Mutating an antibody Fv against a YCII-related protein

A tyrosine on a helix, among small alanines and charged neighbours, was the landmark of this site, which also took in adjoining strands. The target was a YCII-related domain-containing protein from Micrococcales, possibly a single domain of it.

Target sequence: MAQEYVVLLHGDERVWAEAEEAARATAYAAHGRFVEQCEERGHTITGGAELAPAGTSLLVRVPEVGGAPVVTDGPFLETVEQLGGYYQVRTDDVHDLARLVAGLLLGPEDGTVEIRPVVTEGETEAAGADVAARATADA

Starting antibody Fv: VH: QVQLLESGAELARPGASVKLSCKASGYFFLFLPIQWVRQRPGQGLEWIGAIIPFGNSTRYSQKFKGKATLTADTSSSTASMQLSSLASEDSAVYYCARGVDTPDYWGQGTSVTVSS VL: DIQMTQSPSSLSASLGGKVTITCKANQDIDGDLAWYQHKPGKGPRLLIYYADKLKSGISSRFSGSGSGRDYSFSISNLEPEDAATYYCLQYNFIPYTFGGGTKLEIK

Backbone model:
Amino acid sequence: MAQEYVVLLHGDERVWAEAEEAARATAYAAHGRFVEQCEERGHTITGGAELAPAGTSLLVRVPEVGGAPVVTDGPFLETVEQLGGYYQVRTDDVHDLARLVAGLLLGPEDGTVEIRPVVTEGETEAAGADVAARATADA
Amino acid sequence: QVQLLESGAELARPGASVKLSCKASGYFFLFLPIQWVRQRPGQGLEWIGAIIPFGNSTRYSQKFKGKATLTADTSSSTASMQLSSLASEDSAVYYCARGVDTPDYWGQGTSVTVSS
Amino acid sequence: DIQMTQSPSSLSASLGGKVTITCKANQDIDGDLAWYQHKPGKGPRLLIYYADKLKSGISSRFSGSGSGRDYSFSISNLEPEDAATYYCLQYNFIPYTFGGGTKLEIK
């Protein structure tokens, strides 16, 4: 049964910002190849974007139950690696997806990619039908 | 289904500019380059250039620098090519196609006719 | 720019037959060669990439081979719908360059 995942791309924003134009172009070409490989191997990309620097984000908190919101600027965590982009991918083989994702990590920044499954209520009914279909195929 | 739908035929006078569009559907548009190719009457195919829609990163054949300008709008999944300072030798069918390396899906072509 | 010399410029063949078309690059293109079918009023159609890889959904009657500078493309068991112009494309070096084309007529 195909499951939806979010592919979270973390990296050092300073290294990316300071990269030469040619290095950026090479990184974008690697993303194009990732998209092509996903198509070839049955991983469906349903969304994605590159994100602006974490410092441009807004953080919203309500420090007291029922109280007024407090809005401040990011980043959420003061770490070297920040979330810089994402993909939404539907696949029935997340380990194969992980192998393709490794190609995105050969760029100039020292980054990490997290692949996390998406939880939805509609997935429970689809998962029930898919489990029945898999049980038939396993016979 | 991957589909590239190109804009309709253009008739232009010498010295004018035209903007051709290529609407993509059925795939994740953002990082797959759109390439442009032309065919002049009675001639073979000629590569013009390519654009990566995210960030509008472009590459051009030297012959077409200054003649062609490639852009992309990711919100509408549309790539565009503007042809400037049109001359009779710019009369051709212009194709858009997608692919990182060799193009794998092509539009139907847009005819551009330059006449006085 | 890489020059691609495609031969022949035209040919005529019978149904059920086989044809072979060649492309020669003026320098090594490391197998980055594709073959396209082009019919009037339509966009080109990718048949073969990486010299010998059949595009998904394309009939196995089409085949390619070659390396270095010398590449070949064949159509076996010719059908009426194979009448078209065929082009090679090198995509190792920018700008990408096409061969001059081969017009195939089916008798």

All structures and binding outcomes here were computed, not measured. H: and L: mark the antibody's heavy and light chains, each numbered sequentially, and unprefixed residues belong to the target. Each mutant was compared with the reference, the best design up to that point. The first reference was the starting Fv, which could not be placed reliably on the target.

1. Our calculations indicated that H:F31Y, in CDR-H1, was neutral toward complex formation. The mutation added a hydroxyl to the ring, but neither version had a dependable pose, so the comparison said little about this position. H:Phe31 stayed.

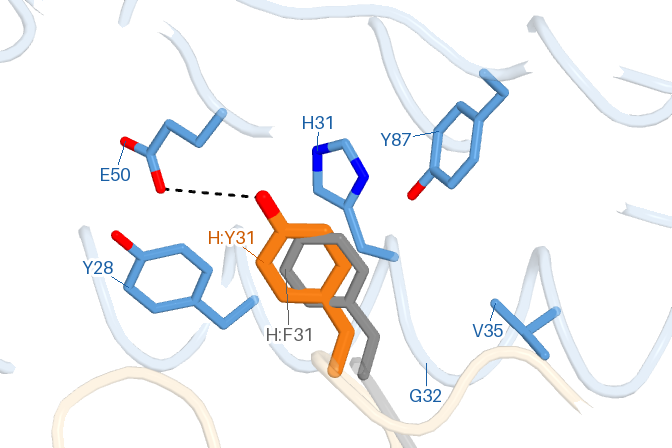
H:F31Y, with the old side chain gray, the new one orange, and target residues including Tyr28, His31 and Tyr87 blue. Dashes in these pictures mark polar contacts in a single prediction; the text goes by what most predictions agree on, which may be fewer bonds.

2. Note on H:V100T, in CDR-H3: predicted binding went up. A well-defined complex emerged, with H:Thr100 resting against target Ala29 and Arg33 and hydrogen bonding to Glu36 through both side chain and backbone. Threonine kept valine's branched shape while replacing a methyl with a hydroxyl, probably a better neighbour for a carboxylate. This mutant became the reference.

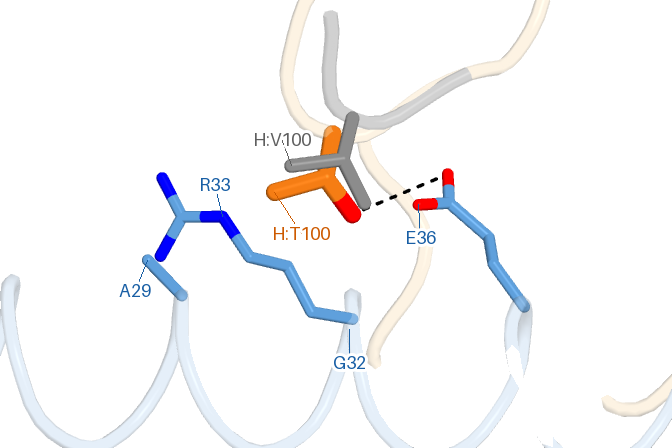
H:V100T with target Ala29, Gly32, Arg33 and Glu36.

3. The takeaway for L:D30N, in CDR-L1, was that modelled binding held steady. Neither the aspartate nor its uncharged amide made consistent contact with the target, which plausibly explained the indifference. The mutation was not kept.

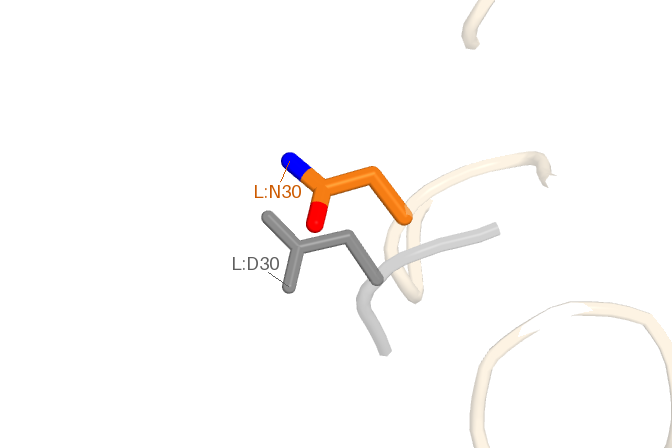
L:D30N, with no target residue near enough to draw.

4. In the H:R98K mutant, the predicted interaction with the target was greatly weakened. H:Arg98, in CDR-H3, had formed a salt bridge with target Glu39, and with lysine the complex lost its definition. Positive charge alone seemed insufficient, perhaps because lysine lacked arginine's reach and broad, hydrogen-bonding guanidinium group. Arginine was retained.

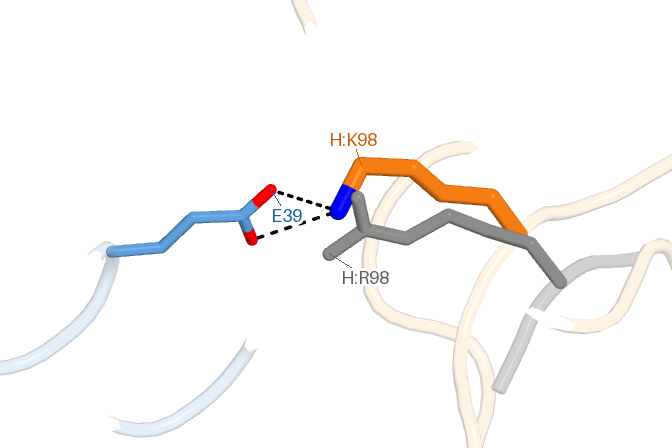
H:R98K with target Glu39.

5. For H:Y27G, in CDR-H1, the direction of computed binding was steeply downward. H:Tyr27 had only grazed target Glu39, yet the mutant could not be positioned reliably. So faint a contact did not explain the loss; the ring may have supported the loop, or glycine may have made it too flexible. The reference stood.

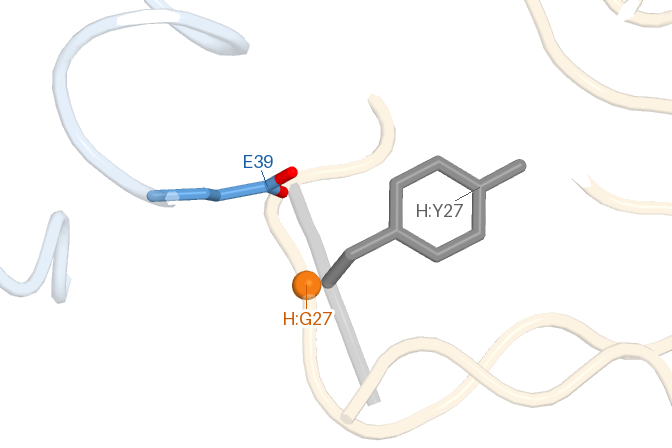
H:Y27G with target Glu39.

6. The predicted binding outlook for H:L32G, in CDR-H1, was negative. H:Leu32 had lain against Gly32, Val35 and Glu36 on the target helix, whereas the mutant had no trustworthy placement. Removing the side chain probably cost nonpolar packing and loosened the loop. The mutation was discarded.

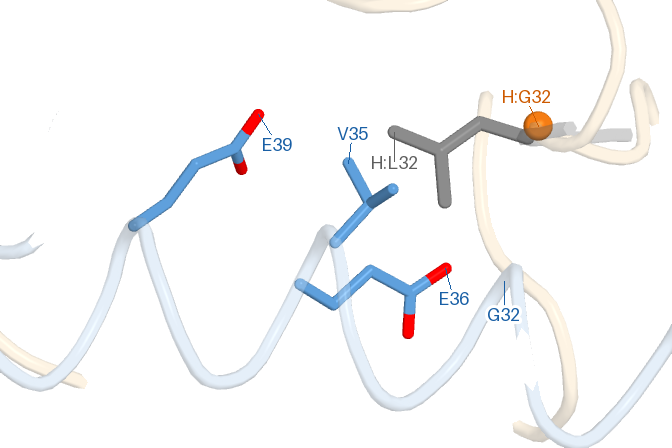
H:L32G with target Gly32, Val35, Glu36 and Glu39.

7. Calculations indicated that H:F28M, in CDR-H1, neither favored nor disfavored complex formation. H:Phe28 had covered a largely nonpolar patch formed by target Val35, Ile45, Gly47, Gly48 and Tyr87. Methionine merely brushed Ile45 and Gly47. Elsewhere, H:Thr100 gained contact with target Gly32 and H:Phe31 lost contact with target His31. A flexible hydrophobic side chain appeared tolerable, although the contacts did not show why thinner packing cost so little. Phenylalanine remained.

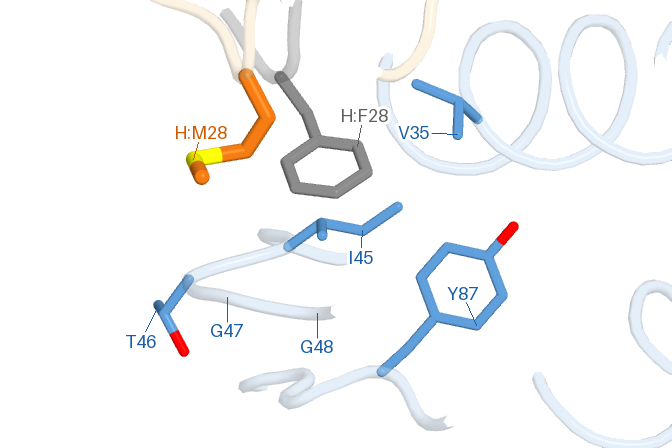
H:F28M with target residues including Val35, Ile45, Gly47 and Tyr87.

8. Note on H:T100N: predicted binding went down sharply. Threonine's packing against target Ala29 and Arg33 and its hydrogen bonds to Glu36 gave way to an uncertain pose. Asparagine could also donate hydrogen bonds, so polarity alone seemed inadequate. Together with the valine result, this suggested a need for both a compact branched shape and a well-placed hydroxyl. H:Thr100 stayed.

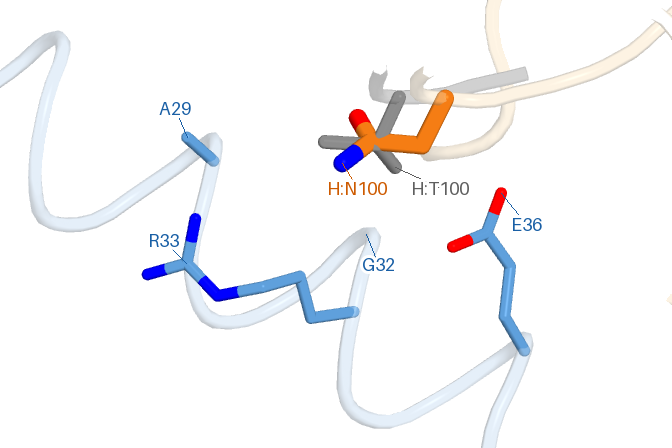
H:T100N with target Ala29, Gly32, Arg33 and Glu36.

9. The takeaway for H:F54Q, in CDR-H2, was that modelled binding improved. Phenylalanine had pressed against target Tyr28 and Glu50. Glutamine kept the Tyr28 contact and hydrogen bonded to Glu50, so the gain probably came from giving that carboxylate a polar partner. This mutant became the reference even though H:Thr100 lost its contact with target Ala29 and H:Asp101 lost its salt bridge with target Arg33.

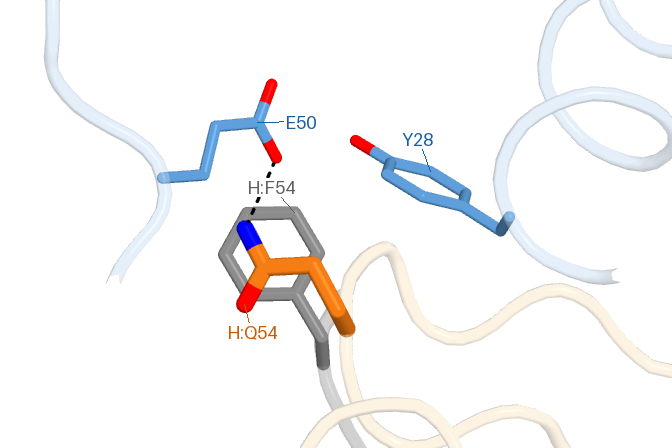
H:F54Q with target Tyr28 and Glu50.

10. In the H:F28P mutant, the computed interaction was weakened. Proline reached only target Val35, giving up the ring's contacts with Ile45, Gly47, Gly48 and Tyr87. The H:Thr100 contact with Ala29 and the H:Asp101 bridge to Arg33 returned but did not compensate. Since methionine had been tolerated with little packing, proline's constraint on the backbone may also have mattered. The reference was unchanged.

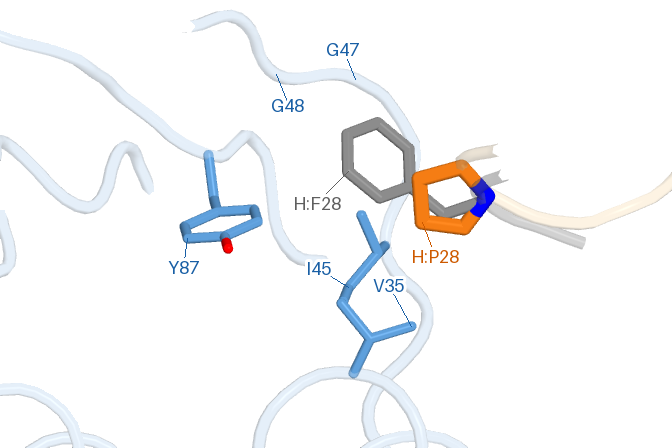
H:F28P with target Val35, Ile45, Gly47, Gly48 and Tyr87.

11. For H:L32V, the direction of predicted binding was upward. Valine kept leucine's contact with target Val35 but no longer reached Gly32 or Glu36. Meanwhile H:Thr100 regained target Ala29 and added a hydrogen bond to the backbone of Arg33, and H:Asp101 recovered its salt bridge to Arg33. The shorter side chain may have let CDR-H3 settle against the helix while preserving packing that glycine could not supply. The mutation was carried forward.

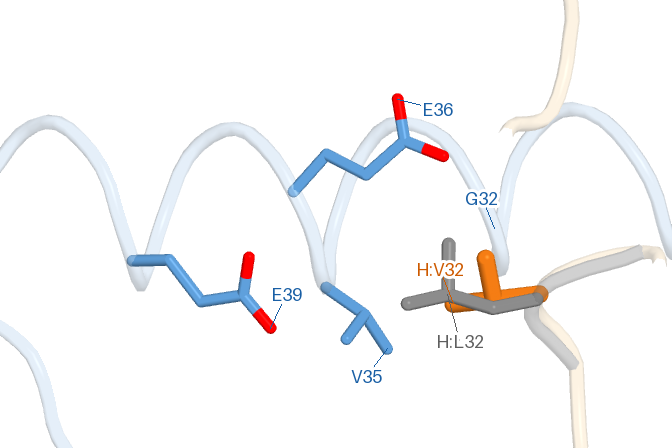
H:L32V with target Gly32, Val35, Glu36 and Glu39.

12. The computed binding outlook for H:L30V, in CDR-H1, was strongly negative. H:Leu30 had touched Ala49 on a target strand, and with valine no convincing complex was found. Valine may have fallen short of that strand, or its branching near the backbone may have disturbed the loop. Leucine was kept.

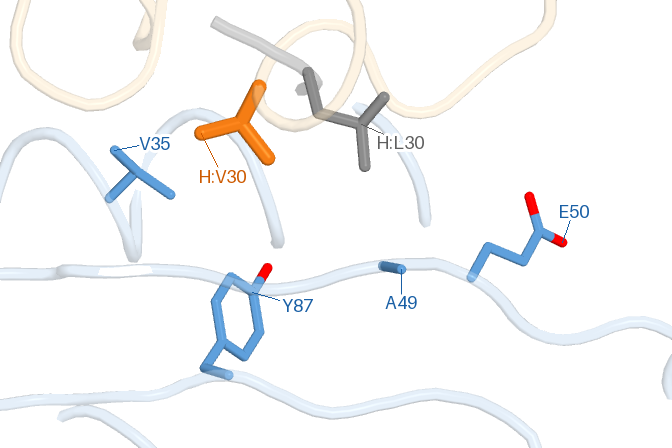
H:L30V with target Val35, Ala49, Glu50 and Tyr87.

13. Our calculations indicated that H:S57I, in CDR-H2, favored complex formation. Serine had scarcely reached target Ala25, whereas isoleucine lay across Glu21, Ala25 and Tyr28, on successive helical turns. The larger nonpolar side chain probably buried more of that surface, including the alanine methyl and part of the tyrosine ring. This mutant became the reference.

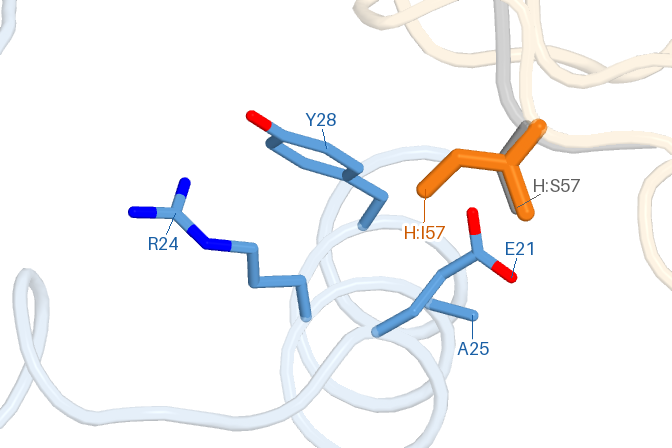
H:S57I with target Glu21, Arg24, Ala25 and Tyr28.

14. Note on H:F28Y: modelled binding went down. Tyrosine kept the contacts with target Val35, Ile45, Gly47, Gly48 and Tyr87 and added hydrogen bonds to the backbone of Gly48 and Ala49, so the contacts alone did not account for the decline. Stripping water from the hydroxyl may have cost more than those bonds repaid. H:Phe28 was retained.

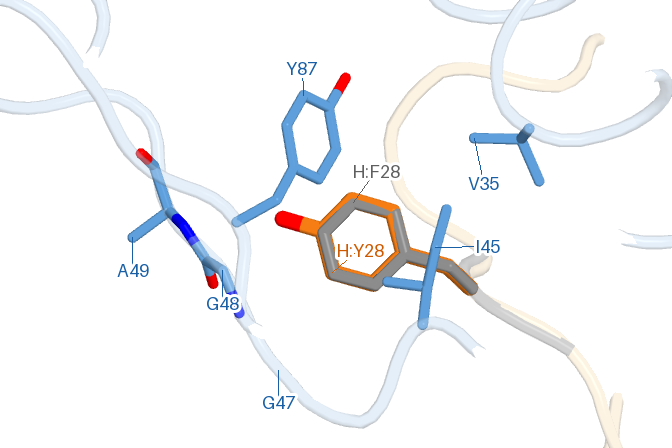
H:F28Y with target Val35, Ile45, Gly47, Gly48, Ala49 and Tyr87.

The best design overall was H:L32V+H:F54Q+H:S57I+H:V100T. It was predicted to bind far better than the starting Fv, with a confidently modelled interface formed by the heavy chain.

Final sequence: VH: QVQLLESGAELARPGASVKLSCKASGYFFLFVPIQWVRQRPGQGLEWIGAIIPQGNITRYSQKFKGKATLTADTSSSTASMQLSSLASEDSAVYYCARGTDTPDYWGQGTSVTVSS VL: DIQMTQSPSSLSASLGGKVTITCKANQDIDGDLAWYQHKPGKGPRLLIYYADKLKSGISSRFSGSGSGRDYSFSISNLEPEDAATYYCLQYNFIPYTFGGGTKLEIK

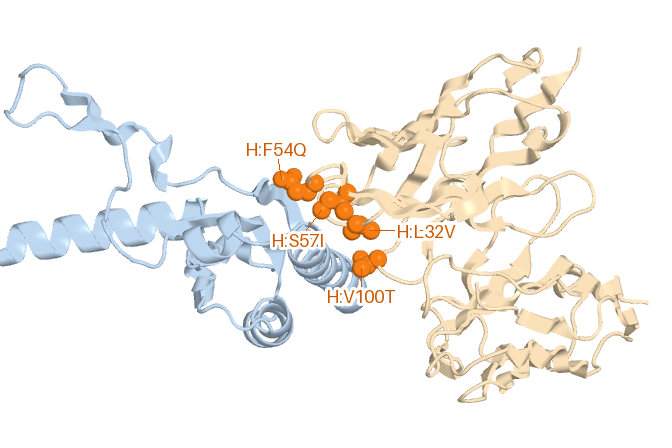
The whole final complex, with the target pale blue, the binder pale orange and the side chains that differ from the start as orange spheres.

Along the charged stretch of the target helix, the predictions favored closely matched polar partners: threonine at H:100 for Glu36, arginine at H:98 for Glu39, and the unvaried H:Asp101 for Arg33. H:Asp104 remained near the like charges of Glu36 and Glu39, an untested possible liability. Opposite target Glu50, they favored a hydrogen-bonding glutamine at H:54 over phenylalanine.

Elsewhere they favored nonpolar side chains of suitable size: phenylalanine at H:28 over the patch around Ile45 and Tyr87, with methionine tolerated, a compact valine at H:32 against Val35, and isoleucine at H:57. That isoleucine joined H:Phe31, H:Ile52 and H:Gln54 around target Tyr28.

The predictions argued against glycine at H:27 or H:32, proline or tyrosine at H:28, valine at H:30, lysine at H:98 and asparagine at H:100. On this target, neither a conservative substitution nor an extra hydrogen bond guaranteed that predicted binding would be maintained.